The target is a putative pre-16S rRNA nuclease from a Myxococcales bacterium.

Target sequence: MTRYLAVDLGARKTGLAWCGATHLVEALDVVPTAQLSQAIRRWVTDLEIDILVYGLPLRAGKLAGAAKKVRREARLMAAQFELPVEFVDETGTTDEAMQRPGSKGLDARAAALILQRYLDQGPWRPERKTDG

Starting binder sequence: MSLKRYADAVERIEEEILEVVRRRYPEYADAIVRMEGDRANVMLIKSSGERIPMEELPEELQRELERIIERVMREASQ

Backbone model:
């Protein structure tokens, strides 16, 4: 049964969430981004993670480089741990997390929503063209 | 091929694809590539945020992009 670690990468803080065999998503922790590699090593080992899932900042008006920077960081992290990485559009997940109370920090709850999107929609997929 | 070389190759594909697409369609701002085995799934992102799969581009442009993917992946596996 595939186990996922979701990453909501931020400039200063990064949120983490996971799910295992039940596919029940759990917010895990918020860590300083500078310590992300160490945190991922711990959780990948302790939870036997098979796949990393990163949120991408794809909302309208974003500079092209923001999502590219996240993809580069994610692919290098995945290579460090020899894991595949998948991506999910994170548009709106922080706002949705703010509307839902929880015991974990906001960034960890946003990571849980990122992972829930991945589980609901599968790997990133082309959307139907919007009107123009 | 190591995962780092693979990651670098995919990033290079994204960069080259975007450069080629922007020559004709400057409104595109990003290209995201996801490899599934031997297949590449390419999503283009306009500055507006609109997402356009590669399959909606003109076929001759699609073939040009496929050649980029094949070349970069081949070079990365040497």
């Amino acid at each position: 049964m595939t186990r996922y670690l979701a990453v909501d990468l931020g400039a200063r803080k990064t949120g983490l969430a996971w799910c295992g065999a039940t596919h029940l998503v759990e917010a895990l922790d918020v860590v300083p981004t500078a310590q992300l590699s160490q945190a991922i090593r711990r959780w990948v080992t302790d939870l036997e993670i098979d796949i990393l899932v990163y949120g991408l900042p794809l909302r309208a008006g974003k500079l092209a480089g923001a999502a590219k920077k996240v993809r580069r960081e994610a692919r290098l992290m995945a290579a460090q741990f020899e894991l595949p990485v998948e991506f999910v559009d994170e548009t709106g997940t922080t706002d949705e997390a703010m509307q839902r109370p929880g015991s974990k920090g906001l960034d960890a709850r946003a990571a849980a929503l990122i992972l829930q999107r991945y589980l609901d929609q599968g790997p990133w997929r082309p959307e139907r063209k919007t009107d123009g | 091929m190591s995962l780092k070389r693979y990651a670098d190759a995919v990033e290079r594909i994204e960069e080259e694809i975007l450069e080629v697409v922007r020559r004709r369609y400057p409104e595109y701002a990003d290209a995201i590539v996801r490899m599934e085995g031997d297949r590449a799934n390419v999503m283009l992102i306009k500055s507006s945020g609109e997402r356009i799969p590669m399959e909606e581009l003109p076929e001759e442009l699609q073939r040009e992009l496929e050649r980029i993917i094949e070349r970069v992946m081949r070079e990365a596996s040497q």

All structures and binding outcomes here rest on computed predictions of the interface, not on measurements.

## Variant 1: positions 7 and 56

The binder receives lysine in place of Ala7, which lies in its first helix against the target's Arg75, and histidine in place of Glu56, a loop residue with no consistent target contact. The variant greatly underperforms the starting design in silico, so that design remains the parent sequence. No reliable complex is predicted, plausibly because the lysine brings positive charge to an arginine-rich target helix.

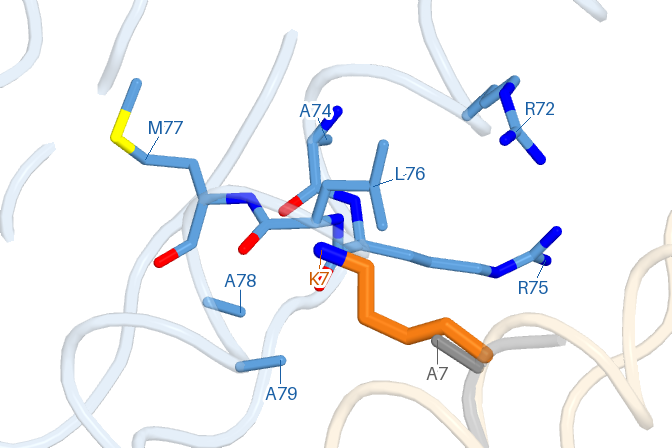
Lysine in place of Ala7, overlaid on the parent pose near target Arg72, Arg75 and Leu76, with the old side chain gray, the new one orange and target residues blue. In every panel, a dashed line is a polar contact in that particular model; a bond that most other predictions lack is treated as absent in the text.

## Variant 2: positions 11 and 29

Tryptophan goes in place of both Glu11, a helix residue that packs and forms a salt bridge with target Arg72, and Ala29, a first-strand residue that grazes target Ala64. By the model, this variant is much less likely to bind, and it is dropped. It finds no settled position on the target, suggesting that at least one bulky ring is hard to accommodate.

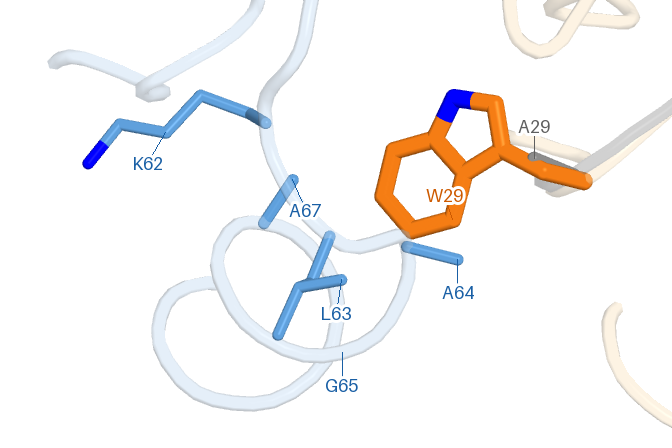
Tryptophan in place of Ala29, overlaid on the parent pose near target Leu63, Ala64 and Ala67.

## Variant 3: positions 3, 7 and 45

The first helix takes alanine in place of Leu3, which rests on target Ala79 and Glu82, and valine in place of Ala7, which meets target Arg75. The second strand takes valine in place of Ile45, which has no regular target partner. This combination outperforms the parent sequence by a wide margin in silico, and all three changes carry forward.

Val7 now sits against target Arg72, Arg75 and Leu76, while Ala3 only brushes target Leu76 and Ala79. Elsewhere, binder Lys4 comes close to the like-charged target Arg72, and binder Glu14 stops packing against target Arg71 but keeps their salt bridge. Valine probably fills the space between the leucine and the arginines' nonpolar stems better than alanine, though its contribution is not isolated.

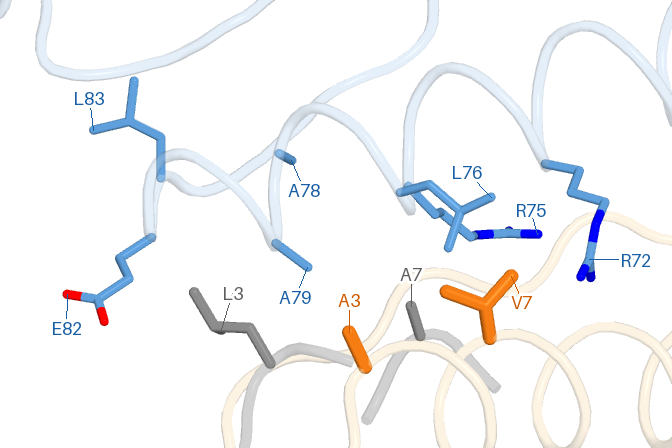
Valine in place of Ala7 and alanine in place of Leu3, with target Arg72, Arg75, Leu76 and Ala79.

## Variant 4: positions 11, 49 and 53

Alanine in place of Glu11 removes a partner of target Arg72. The third strand gets phenylalanine in place of Gly49, which skims target Leu58, and lysine in place of Pro53, which leans on target Pro126. Together the changes are expected to hurt badly, and none is kept. The model cannot place the binder with confidence. Lost contact with the arginine could matter, as could replacing glycine and proline, which often set backbone shape.

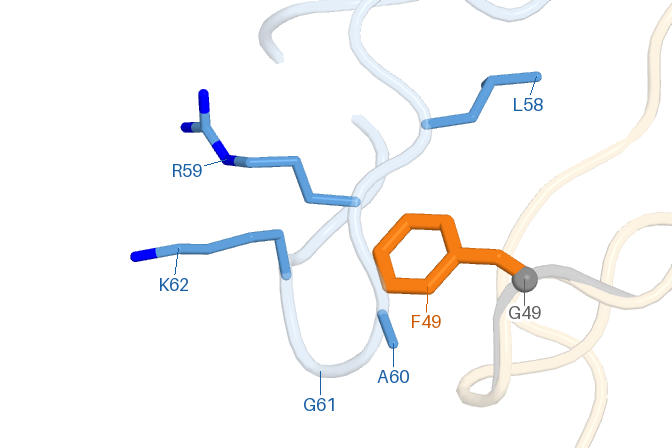
Phenylalanine in place of Gly49, overlaid on the parent pose near target Leu58, Arg59 and Ala60.

## Variant 5: positions 33 and 51

This variant has leucine in place of Val33, whose backbone hydrogen-bonds to target Arg75, and methionine in place of Arg51, which in the current parent sequence only grazes target Asp89, Gln121 and Pro126. The pair is expected to help, and both changes join the parent sequence.

Leu33 keeps the hydrogen bond, and Met51 lies against target Leu58 and Pro126, while binder Pro53 loses its packing on that proline. A flexible, nonpolar side chain seems to suit this hydrophobic patch better than arginine, although Leu33 may share the credit.

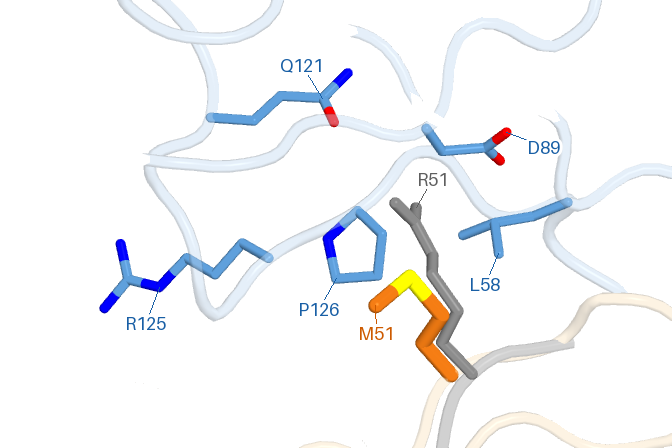
Methionine in place of Arg51, with target Leu58, Asp89, Gln121 and Pro126.

## Variant 6: positions 11 and 31

Arginine in place of Glu11 reverses a charge facing target Arg72, and aspartate in place of Ala31 alters a strand residue whose backbone hydrogen-bonds to target Arg71. The model rates binding as far less likely, so the parent sequence stands. No dependable binding arrangement emerges. Repulsion between arginines is a reasonable explanation, but the aspartate could also disturb the strand.

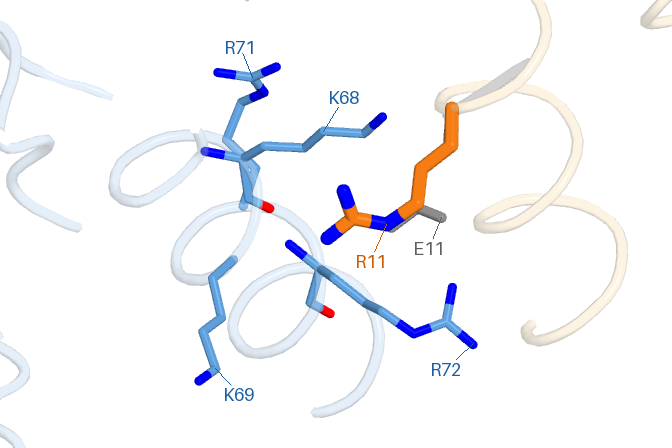
Arginine in place of Glu11, overlaid on the parent pose near target Lys68, Arg71 and Arg72.

## Variant 7: positions 4, 7 and 34

The helix takes alanine in place of Lys4, near target Arg72, and glutamate in place of Val7, which contacts target Arg72, Arg75 and Leu76. Tyrosine goes in place of Arg34, which forms a salt bridge with target Glu86 and rests on target Trp124. In silico the variant underperforms severely and is set aside. Its placement on the target is uncertain. A charge beside the target leucine and the loss of the salt bridge are both plausible costs.

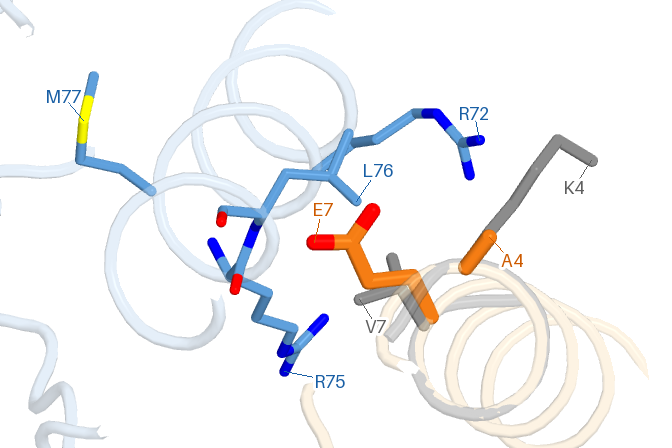
Glutamate in place of Val7 and alanine in place of Lys4, overlaid on the parent pose near target Arg72, Arg75 and Leu76.

## Variant 8: positions 30, 34 and 47

The changes are glutamate in place of Asp30, which pairs with target Arg71; tryptophan in place of Arg34, the partner of target Glu86 and Trp124; and aspartate in place of Ser47, a loop residue brushing target Ala60. They are expected to hurt considerably and are not retained. The predicted complex is too uncertain to read contacts from. Tryptophan cannot replace arginine's charge, and the longer acid at position 30 may fit less well.

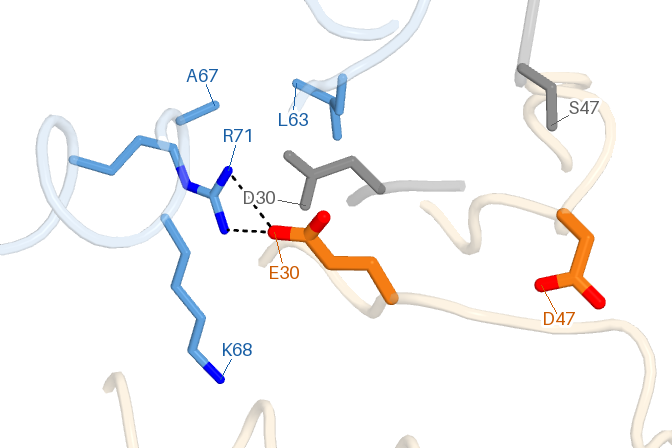
Glutamate in place of Asp30 and aspartate in place of Ser47, with target Leu63, Ala67, Lys68 and Arg71.

## Variant 9: positions 4, 11 and 47

Beside target Arg72, the binder takes alanine in place of the like-charged Lys4 and methionine in place of the salt-bridging Glu11. It also takes asparagine in place of Ser47, which lightly touches target Ala60. Predicted binding is essentially unchanged, and the parent sequence is kept.

Met11 lies along target Lys68, Arg72 and Arg75, while binder Val7 loses its packing on Arg72. Ala4 grazes target Leu76, and Asn47 keeps serine's light contact. The salt bridge at position 11 thus appears replaceable here, perhaps because methionine's packing or the removal of lysine's charge compensates.

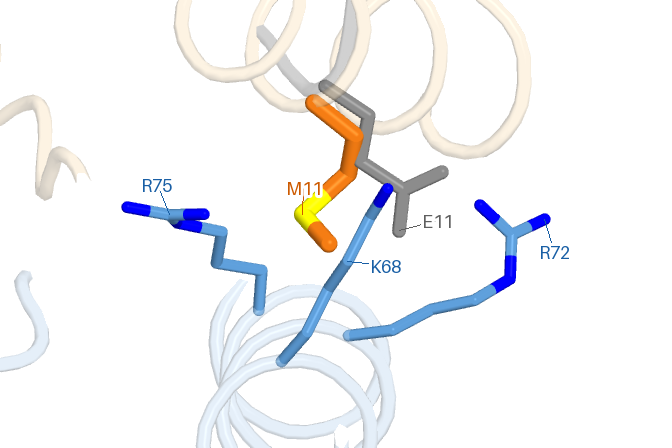
Methionine in place of Glu11, with target Lys68, Arg72 and Arg75.

## Variant 10: positions 7 and 48

Phenylalanine goes in place of Val7, which nestles among target Arg72, Arg75 and Leu76, and leucine in place of Ser48, a loop residue skimming target Ala60. The result is much less likely to bind, by the model, and is discarded. No convincing complex forms in the prediction. The ring may be too large for the space valine occupies, though the loop change cannot be excluded.

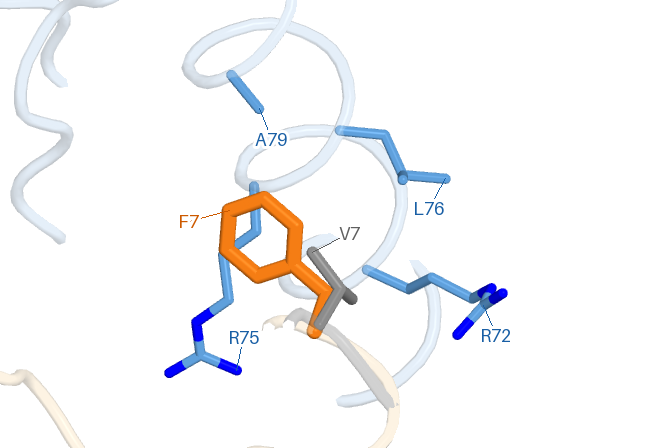
Phenylalanine in place of Val7, overlaid on the parent pose near target Arg72, Arg75, Leu76 and Ala79.

## Variant 11: positions 34 and 43

Methionine in place of Arg34 and phenylalanine in place of Met43 alter two residues that rest on target Trp124, the first also paired with target Glu86. This variant heavily underperforms the parent sequence in silico and goes no further. Met34 still meets the tryptophan but makes no salt bridge, and Phe43 contacts target Pro126 instead. The lost charge pair, reduced packing on the tryptophan, or both probably account for the drop.

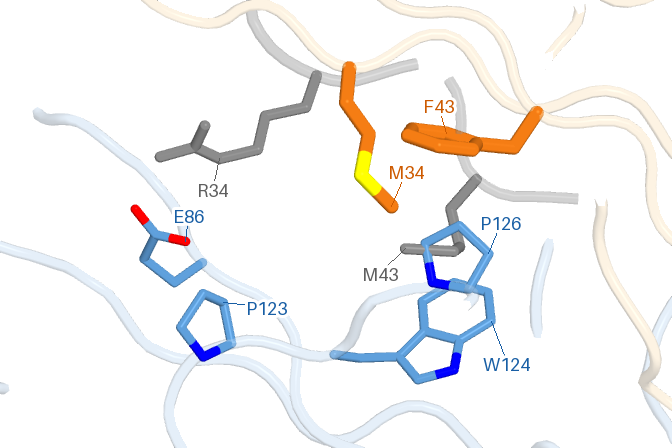
Methionine in place of Arg34 and phenylalanine in place of Met43, with target Glu86, Pro123, Trp124 and Pro126.

## Variant 12: positions 42 and 50

Isoleucine in place of Val42 and arginine in place of Glu50 change two strand residues with no lasting target contact. The variant performs about as well as the parent sequence in silico and does not replace it. Ile42 stays out of the interface and Arg50 just reaches target Arg125, which suggests that both positions are peripheral.

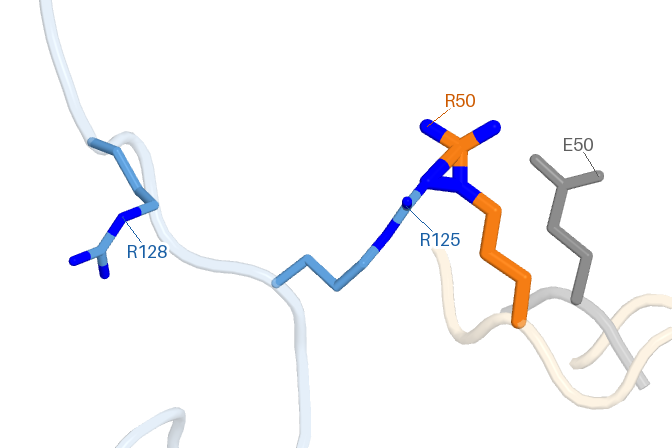
Arginine in place of Glu50, with target Arg125 and Arg128.

## Variant 13: positions 14 and 51

Here the binder has isoleucine in place of Glu14, which forms salt bridges with target Arg71 and Arg75, and leucine in place of Met51, which covers target Leu58 and Pro126. These changes are expected to hurt greatly, and neither is adopted. The model offers no trustworthy bound structure. Losing two salt bridges is the likelier cause, although branched leucine may also fit differently from methionine.

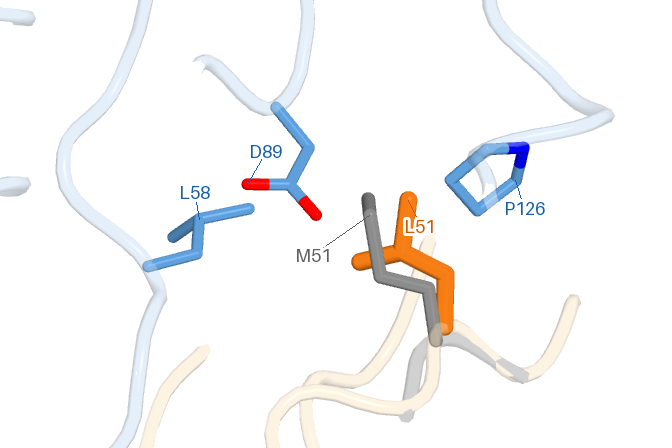
Leucine in place of Met51, overlaid on the parent pose near target Leu58, Asp89 and Pro126.

## Variant 14: positions 8 and 10

The helix takes glutamine in place of Asp8, which forms a salt bridge with target Arg72, and tryptophan in place of Val10, which lies against target Arg75. Binding becomes far less likely, by the model, and the parent sequence stays. Gln8 has no stable target contact, Trp10 still meets target Arg75, and binder Lys4 is no longer near target Arg72. The missing salt bridge may be responsible, or the large ring may shift the helix.

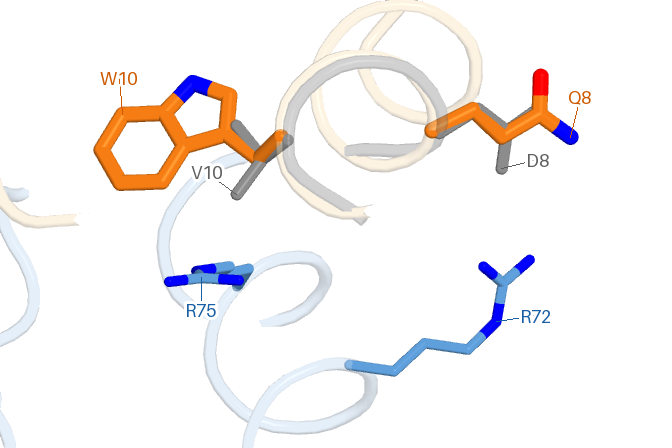
Tryptophan in place of Val10 and glutamine in place of Asp8, with target Arg72 and Arg75.

## Variant 15: positions 10 and 33

Threonine in place of Val10 and lysine in place of Leu33 alter two neighbors of target Arg75, the first touching it by packing and the second through a backbone hydrogen bond. The variant underperforms sharply in silico and is left behind. Its bound position is unresolved. A hydroxyl group and a positive charge may spoil the nonpolar surroundings of the arginine's stem, or unsettle the binder's own fold.

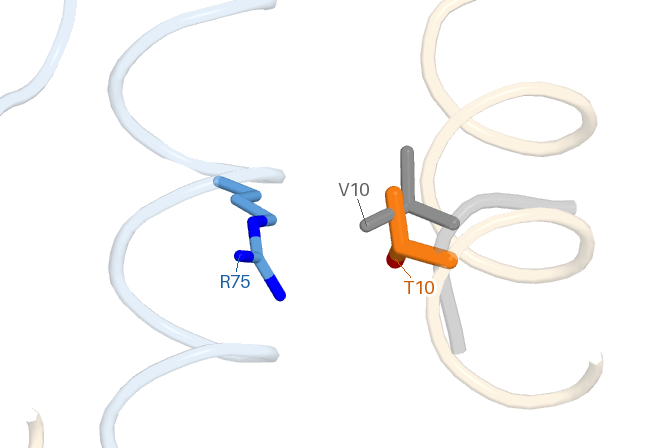
Threonine in place of Val10, overlaid on the parent pose beside target Arg75.

## Variant 16: positions 15 and 33

Methionine goes in place of Glu15, which now only grazes target Lys68, and alanine in place of Leu33, whose backbone bonds to target Arg75. The pair is expected to hurt and is not carried forward. Met15 makes no consistent target contact, and Ala33 preserves the hydrogen bond. These small differences do not explain the result well; weaker packing within the binder or reduced negative charge might contribute.

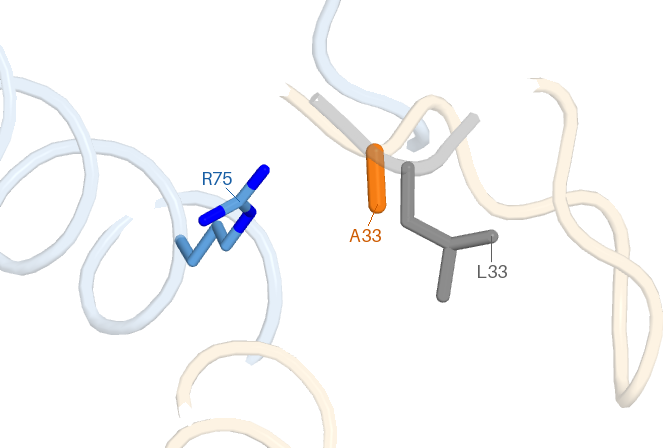
Alanine in place of Leu33, with target Arg75.

## The resulting design

The best design is variant 5, which far outperforms the start in silico. It carries alanine in place of Leu3, valine in place of Ala7 and Ile45, leucine in place of Val33, and methionine in place of Arg51, and its interface is predicted with confidence.

Final binder sequence: MSAKRYVDAVERIEEEILEVVRRRYPEYADAILRMEGDRANVMLVKSSGEMIPMEELPEELQRELERIIERVMREASQ

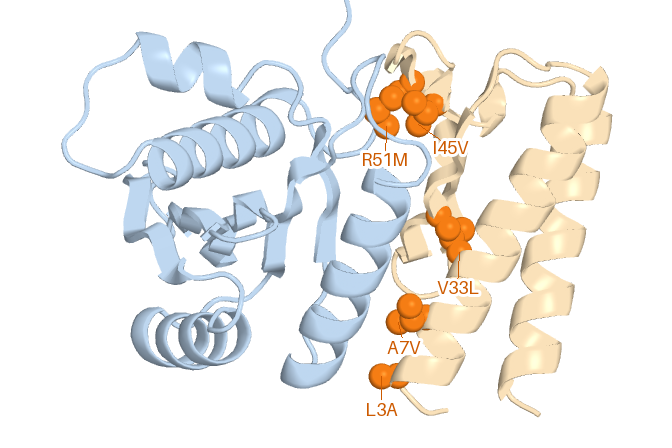
The whole final complex, with the target pale blue, the binder pale orange and side chains that differ from the start as orange spheres.

## What the target wants from a binder

The predictions favor meeting the target's Arg71, Arg72 and Arg75 with acids and compact nonpolar side chains. On the binder, Asp8, Glu11, Glu14 and Asp30 supply the salt bridges, valines at 7 and 10 supply packing, and the strand from 31 to 33 adds backbone hydrogen bonds and packing through Ile32. Position 33 appears to prefer a substantial aliphatic residue such as leucine. Position 11 tolerates methionine, at least alongside alanine at 4.

Beyond that helix, the predictions favor binder Arg34 against target Glu86 and Trp124, binder Met43 on the same tryptophan, and binder Met51 on target Leu58 and Pro126.

They disfavor charged or aromatic residues at binder position 7, bulky or polar ones at 10, tryptophan, alanine or arginine at 11, loss of the acids at 8 and 14, and replacement of Arg34. Because every variant combines changes, each of these single-position preferences remains an inference.